Shaping a minibinder against a DUF2249 protein

The starting design is a 69-residue helical minibinder that lays its second and third helices against a DUF2249 domain-containing protein from Bacteroidota. Nothing here is measured in a lab: both the structures and the effect of each mutation are computational predictions.

Target, possibly one domain of a longer protein: MLKIINTFEPIPLIGLLKKKGYGHWTAALGDTCYETYFFRQTKPTDDTASILAAPQAGEAGWEALLQQYQNGLQQLDVRALEMPQPMICILDALAQLPHGQALYVRHKRLPLYLLPELAQRGYAYRSREVSETEVHLLIFPN

Starting binder: SVRAMLEAFFRRFRNPKHPAGAMMMEIYEELEIALDEGASDEEVREKFERYMRRLKKAYRKVYGRDFPQ

The two are predicted to dock like this:
Amino acid sequence: MLKIINTFEPIPLIGLLKKKGYGHWTAALGDTCYETYFFRQTKPTDDTASILAAPQAGEAGWEALLQQYQNGLQQLDVRALEMPQPMICILDALAQLPHGQALYVRHKRLPLYLLPELAQRGYAYRSREVSETEVHLLIFPN
Amino acid sequence: SVRAMLEAFFRRFRNPKHPAGAMMMEIYEELEIALDEGASDEEVREKFERYMRRLKKAYRKVYGRDFPQ
């Protein structure tokens, strides 16, 4: 994972690295302080032969995780809730999440500032954009 | 303008070490989206006040402590 600190969001670099198979995450730490993280979404083999079923960015491992948690998946739909309830409900559900279970969230957009808080609480996540107004977020123990 | 007021108010919460930073920045993003979608300054001020009131009331339930300054 590569970390870059800038006074602006590095849009041209994000675009370039996306074409090379890197995902990204950006946190706005101030009006002149941005942290951008790049991570390899797909690792190519050491030759030109590729694995046909390699997952795309943001959806890597989605089906496998759903199968892993199929008997312990809590669901939460926060799309109709007004701020700050979407974030509060997610954090409250995580605090009450039984050991070994995961949380599946339907949200109206990706909650970018929640994501680093998940890591601090020992959770990983995957996200999937379903439409311009619907994002699914799978939160699971790291 | 309300956009300038919001920027000034939320600036101190753009700190990943601030205990309320994540919640505050999610609220700020919601208000900025409302402005981008054409909400009036008065409407956004009302949303800001409502969201902050709700946050302060609910913060203790989630974090187990009062909303920090």

Residues numbered above 69 always belong to the target, and lower numbers are the binder's unless stated. The site is a hydrophobic patch formed by M83, P84, M87, I88, P111 and Y113, bordered by the charges of E82, K108, R109 and E117. From helix 2, A22 and M25 lie against Y113, M23 and I27 cover the hydrophobic surface, E26 hydrogen-bonds to the backbone of L112, Y113 and L114, and E30 pairs with K108 and R109. Helix 3 surrounds E82 with R50, Y51 and R54, and adds L55 and V62 as nonpolar contacts. Each variant is built on and compared with the reference, the best design so far.

1. M25→E puts an acid in place of the helix 2 methionine that rests on Y113. The variant scores far below the starting design, and no reliable complex emerges. A carboxylate is probably a poor substitute for a greasy side chain against this ring, at least in this arrangement.

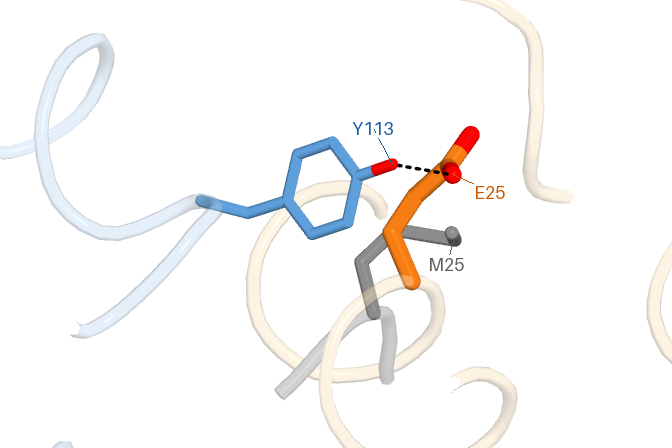
M25→E beside target Y113, with the old side chain in gray, the new one in orange and target residues in blue. Only one of the repeated predictions is pictured each time, with dashes for its possible hydrogen bonds; only those that persist from model to model count as bonds in the text.

2. M23→K and E30→Y alter two helix 2 residues: M23 contacts M87 and I88, while E30 touches M83 and forms salt bridges with K108 and R109. The pair is expected to reduce affinity greatly, and the binder's placement becomes uncertain. One mutation brings charge to a hydrophobic surface and the other removes charge from two ion pairs, so either could be responsible.

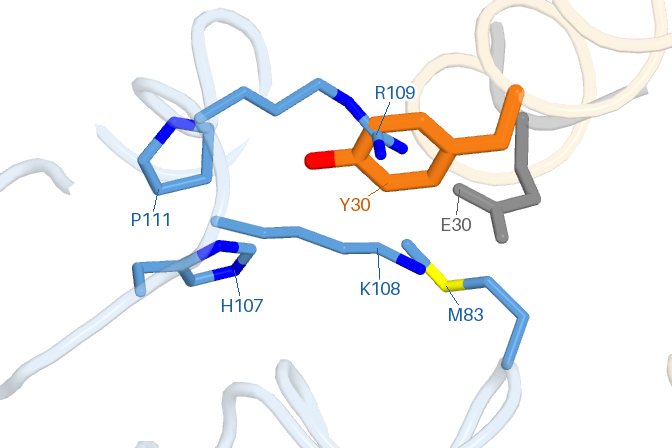
An overlay of E30→Y near target M83, K108 and R109.

3. I27→F, A39→L, L55→A and V62→I come together. I27 and L55 both sit on P84, V62 meets I88 and L91, and A39 lies in a loop with no lasting target contact. This is a much poorer predicted binder, with no dependable docking. Enlarging one partner of P84 while shrinking the other may spoil the fit, though the four effects cannot be separated.

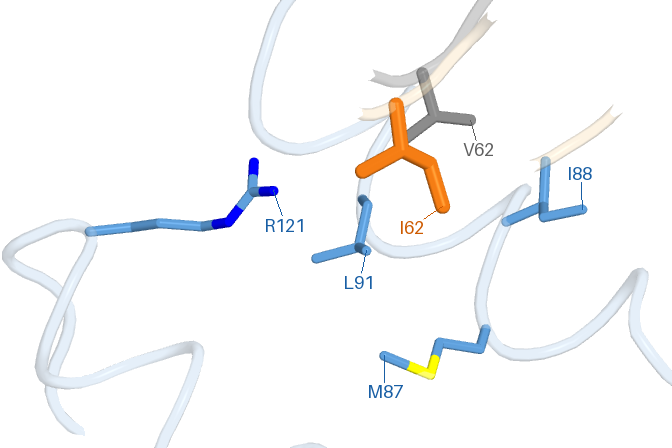
An overlay of V62→I near target M87, I88 and L91.

4. M23→F and L55→W put aromatic rings where methionine contacts M87 and I88 and leucine contacts P84. The variant is expected to be a stronger binder and becomes the reference. The pose shifts, with F23 on M87 and L91 and W55 spanning P84 and M87. A22 reaches E117 and E26 pairs with R109, while I27 leaves P84 and V62 loses its contacts. Broader coverage of the hydrophobic patch plausibly helps, but neither ring is tested alone.

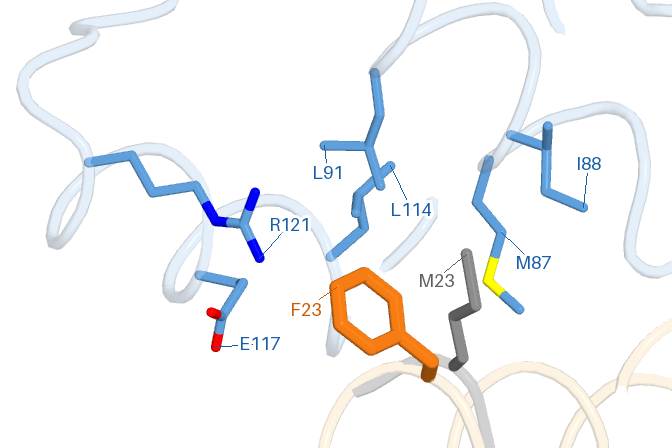
M23→F among target M87, I88, L91 and L114.

5. The mutations are M25→I, E26→D, Y51→W and A58→K. M25 rests on Y113, E26 binds the L112–L114 backbone and R109, Y51 lies on E82 and M83, and A58 grazes I88. Predicted affinity falls sharply, and the model cannot settle on a complex. Aspartate may be too short to reach the backbone that glutamate holds, although a lysine beside I88 or the two altered shapes could also be at fault.

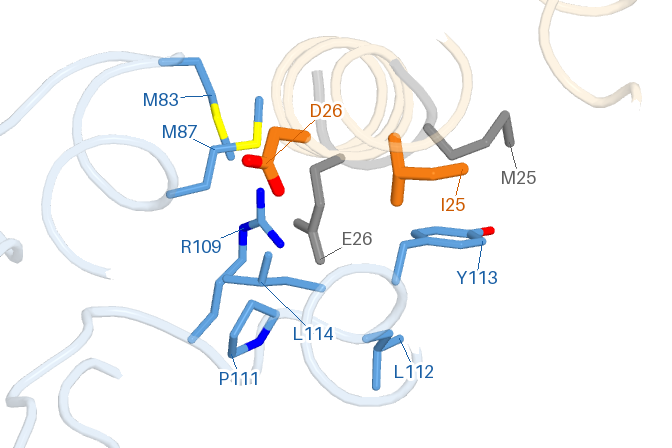
An overlay of E26→D and M25→I near target R109, L112, Y113 and L114.

6. F23→M restores the methionine, alongside Y51→S, R54→Q and V62→I. In the reference, F23 contacts M87 and L91, Y51 lies on E82 and M83, R54 pairs with E82 and touches P84, and V62 has no steady partner. The combination is expected to enhance affinity, and all four mutations carry forward. In a shifted pose, S51 and E30 hydrogen-bond to the M83 backbone, Q54 hydrogen-bonds to Q85, I62 reaches L91, and M23 meets M87 and L114. The small serine may let the helices approach the M83 loop more closely, but the gain belongs to the set. Phenylalanine at 23 is evidently dispensable here.

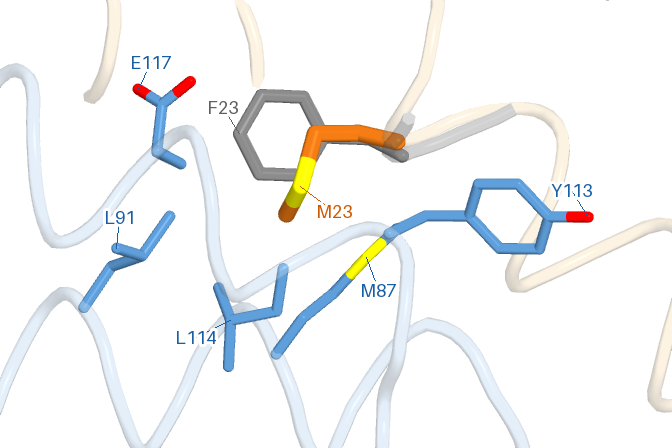
An overlay of F23→M near target M87, L91 and L114.

7. A4→E, M25→E, E26→F and Q54→E are combined. A4 has no regular target contact, M25 touches Y113, E26 holds the L112–L114 backbone, and Q54 contacts P84 and Q85. The variant scores level with the reference, which stays. The binder repositions: F26 lies against M83, R109, P111 and Y113, E25 brushes R109, and E54 keeps the glutamine's contacts. Aromatic packing may make up for the lost hydrogen bonds. The cost of E25 in variant 1 therefore seems to depend on its surroundings.

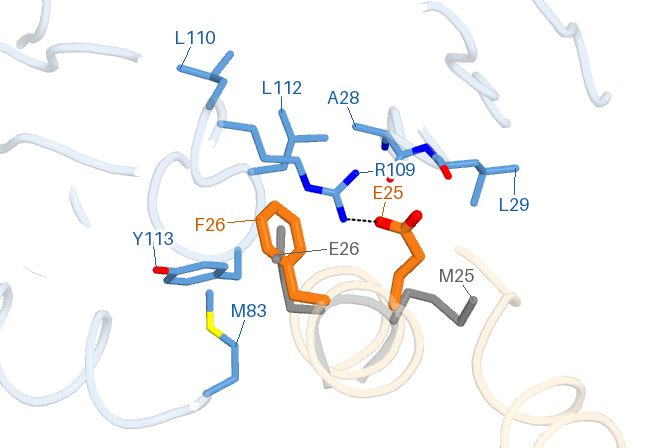
An overlay of E26→F and M25→E near target M83, R109, L112 and Y113.

8. I27→V removes one carbon from a side chain that now touches M83, P84 and M87. The result is expected to be a much weaker binder. V27 keeps only M83, and W55 loses M87. The extra reach of isoleucine seems to hold this hydrophobic cluster together in the reference.

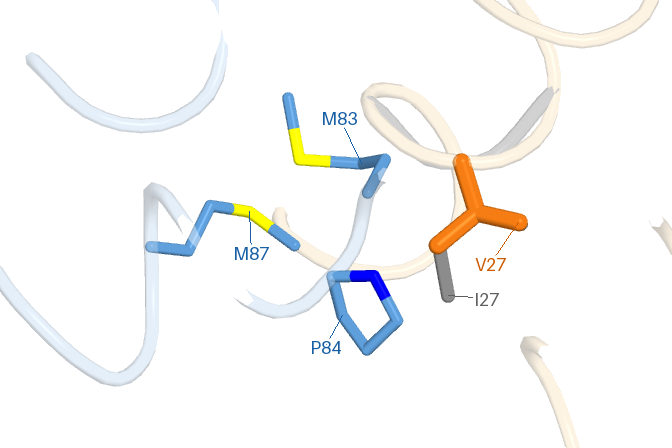
I27→V against target M83, P84 and M87.

9. I27→V returns, this time with A58→I, which enlarges a helix 3 residue in contact with I88. Predicted affinity is essentially unchanged, and the reference is kept. V27 only skims M83, but the pose moves, with I58 on I88 and M23 gaining P84 and I88 as W55 gives up M87 and I88. Set against variant 8, this shows that A58→I offsets the valine, probably by allowing a different packing of the same patch.

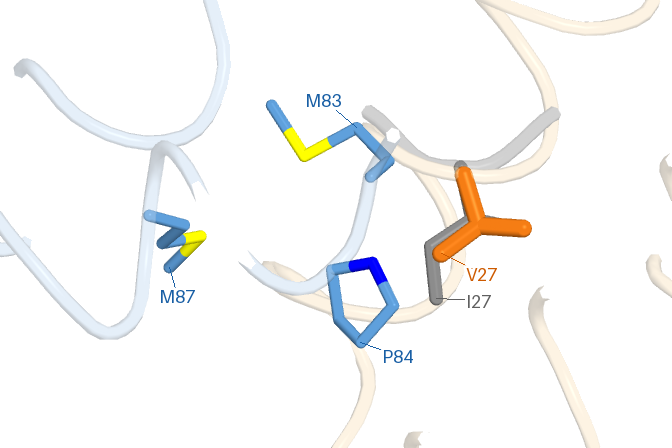
I27→V beside target M83, P84 and M87.

10. G21→H adds a side chain at a helix 2 position that has no steady target contact. This is a better predicted binder, and it takes over as the reference. H21 lies against Y113, joining A22, M25 and E26 around that ring. With a shift in pose, A22 gains E117, M23 gains P84 and E30 adds packing against R109, while I27 loses M83 and M87. The new ring contact is the likely benefit, and replacing glycine may also steady the helix.

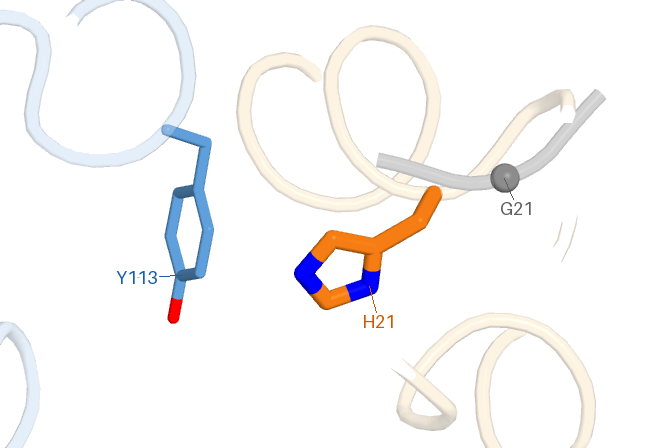
An overlay of G21→H next to target Y113.

11. E30→Q and R50→G each remove a charge. E30 pairs with K108 and R109 and bonds to the M83 backbone, though it sits near the like-charged E82, which is R50's salt-bridge partner. The variant scores well below the reference. Q30 retains only packing on M83, G50 makes no lasting contact, and H21 comes off Y113. Losing ion pairs on both helices probably outweighs any relief of the repulsion with E82.

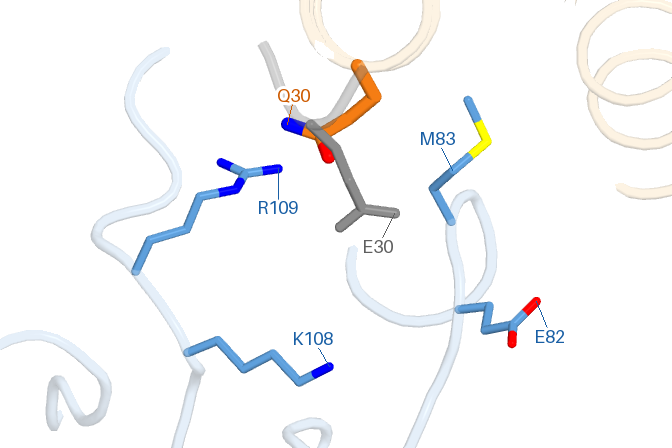
E30→Q among target E82, M83, K108 and R109.

12. E37→R reverses the charge of a helix 2 residue that does not regularly touch the target. No real change in affinity is expected, so the reference stands. R37 also finds no steady partner, which likely explains the indifference. Elsewhere contacts are traded: E26 engages R109 as E30 and I33 stop packing on it, and I27 moves from P84 to M83.

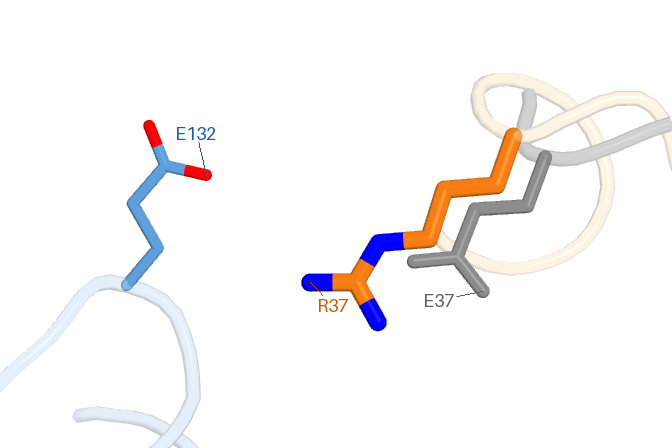
E37→R and target E132.

13. A22→P, I27→F, E29→A and E30→I all fall in helix 2. A22 touches Y113 and E117, I27 sits on P84, E29 skirts R109, L112 and Y113, and E30 holds K108, R109 and the M83 backbone. A far weaker binder is expected, and its position on the target is unresolved. Isoleucine cannot make E30's polar bonds, proline may distort the helix, and phenylalanine may crowd P84. No single cause is established.

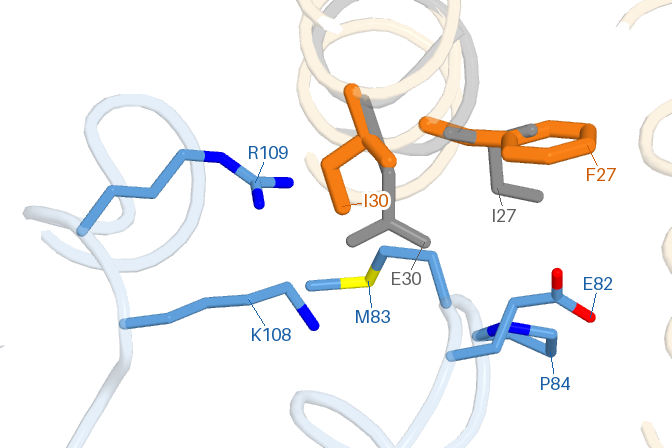
An overlay of E30→I and I27→F near target M83, P84, K108 and R109.

14. E37→R is paired with K56→P in helix 3, and neither original residue has a steady target contact. The variant scores about the same as the reference and is not carried forward. R37 just brushes E132 and T133, and P56 stays off the interface. Proline usually disrupts a helix, so its tolerance here says little about how well the binder would fold.

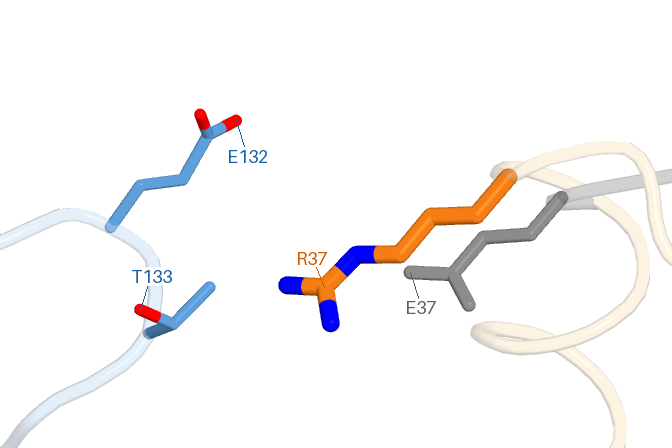
E37→R near target E132 and T133.

15. A22→G, M25→K, I27→E and E30→D rework helix 2, where A22 and M25 touch Y113, I27 touches P84, and E30 pairs with K108 and R109. Together they are expected to reduce affinity severely, and no credible binding mode is found. Two nonpolar contacts become charged, the acid at 30 shortens, and glycine tends to loosen a helix. Any of these could contribute.

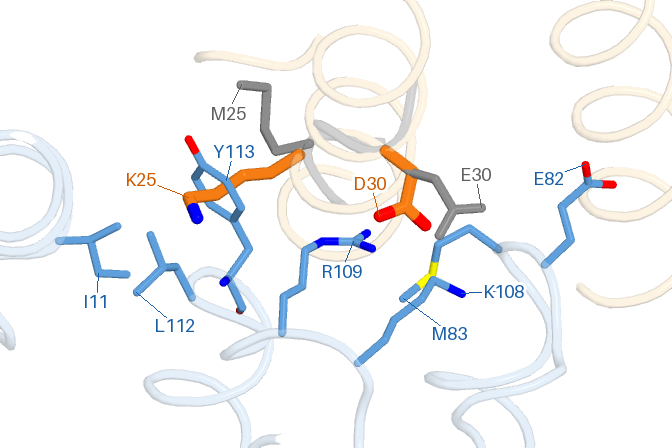
An overlay of E30→D and M25→K near target M83, K108, R109 and Y113.

16. K47→R and R50→N change the two helix 3 residues that form salt bridges with E82. This variant is a much poorer predicted binder. R47 keeps its bridge, but N50 has no steady contact, and a new pair between K61 and D92 does not make up the difference. The loss of R50 is the likelier cause, since it is also missing in variant 11.

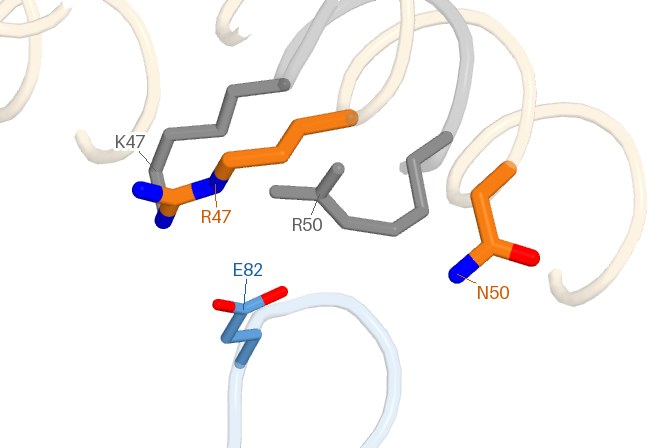
K47→R and R50→N around target E82.

17. R50→H changes that partner of E82 on its own. The variant scores far below the reference. H50, shorter and mostly neutral, only grazes E82. The other contact changes resemble those that were harmless in variant 12, which points to the missing salt bridge and fits the glycine and asparagine results too.

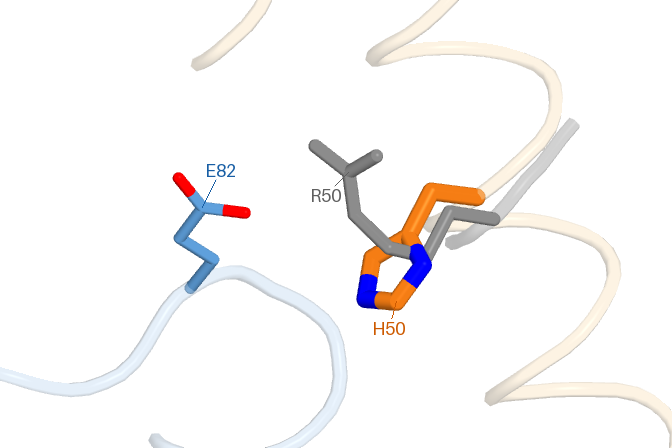
R50→H facing target E82.

18. S51→V replaces the hydroxyl-bearing residue that hydrogen-bonds to the M83 backbone. Affinity is expected to stay about the same, and the serine is retained. V51 rests against E82 and M83, so modest packing apparently substitutes for the hydrogen bond.

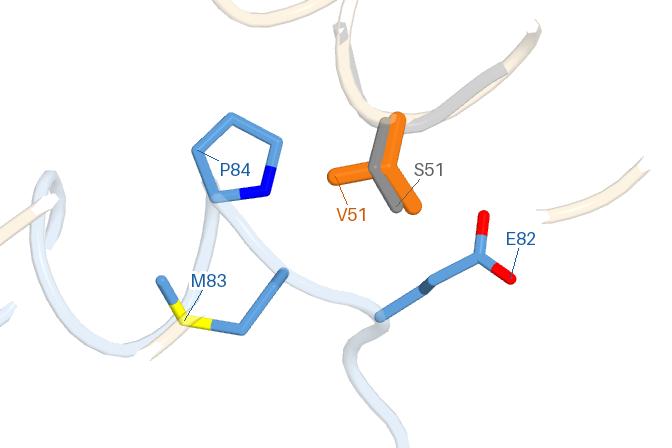
An overlay of S51→V near target E82, M83 and P84.

The best design overall is variant 10, which carries G21→H, Y51→S, R54→Q, L55→W and V62→I. It scores far above the starting design, and its interface is predicted with confidence.

Final binder: SVRAMLEAFFRRFRNPKHPAHAMMMEIYEELEIALDEGASDEEVREKFERSMRQWKKAYRKIYGRDFPQ

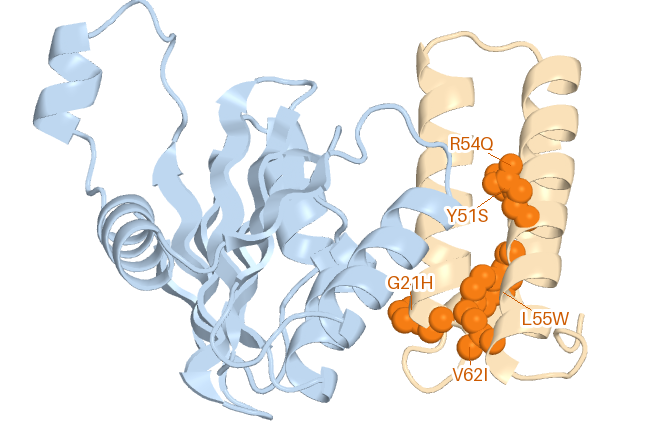
The whole final complex, with the target in pale blue, the binder in pale orange and side chains that differ from the start as orange spheres.

The predictions favor a binder that covers the target's hydrophobic patch and answers the charges at its edges. The clearest preferences are arginine at 50, reaching E82, and histidine over glycine at 21, against Y113. Nonpolar M23, I27 and W55 cover P84, M87 and I88, while A22 and M25 complete the contact with Y113. Glutamate suits position 30, facing K108 and R109, and every variant replacing it fares badly, though always with other mutations present. E26 binds the L112–L114 backbone, but phenylalanine can stand in within one repositioned combination. Position 51 accepts serine or valine, glutamine at 54 bonds to Q85, and the charge at 37 matters little. The predictions argue against shorter, neutral residues at 50, against trimming I27 without compensating bulk such as I58, and, with the exception seen in variant 7, against adding charge to the nonpolar face of helix 2.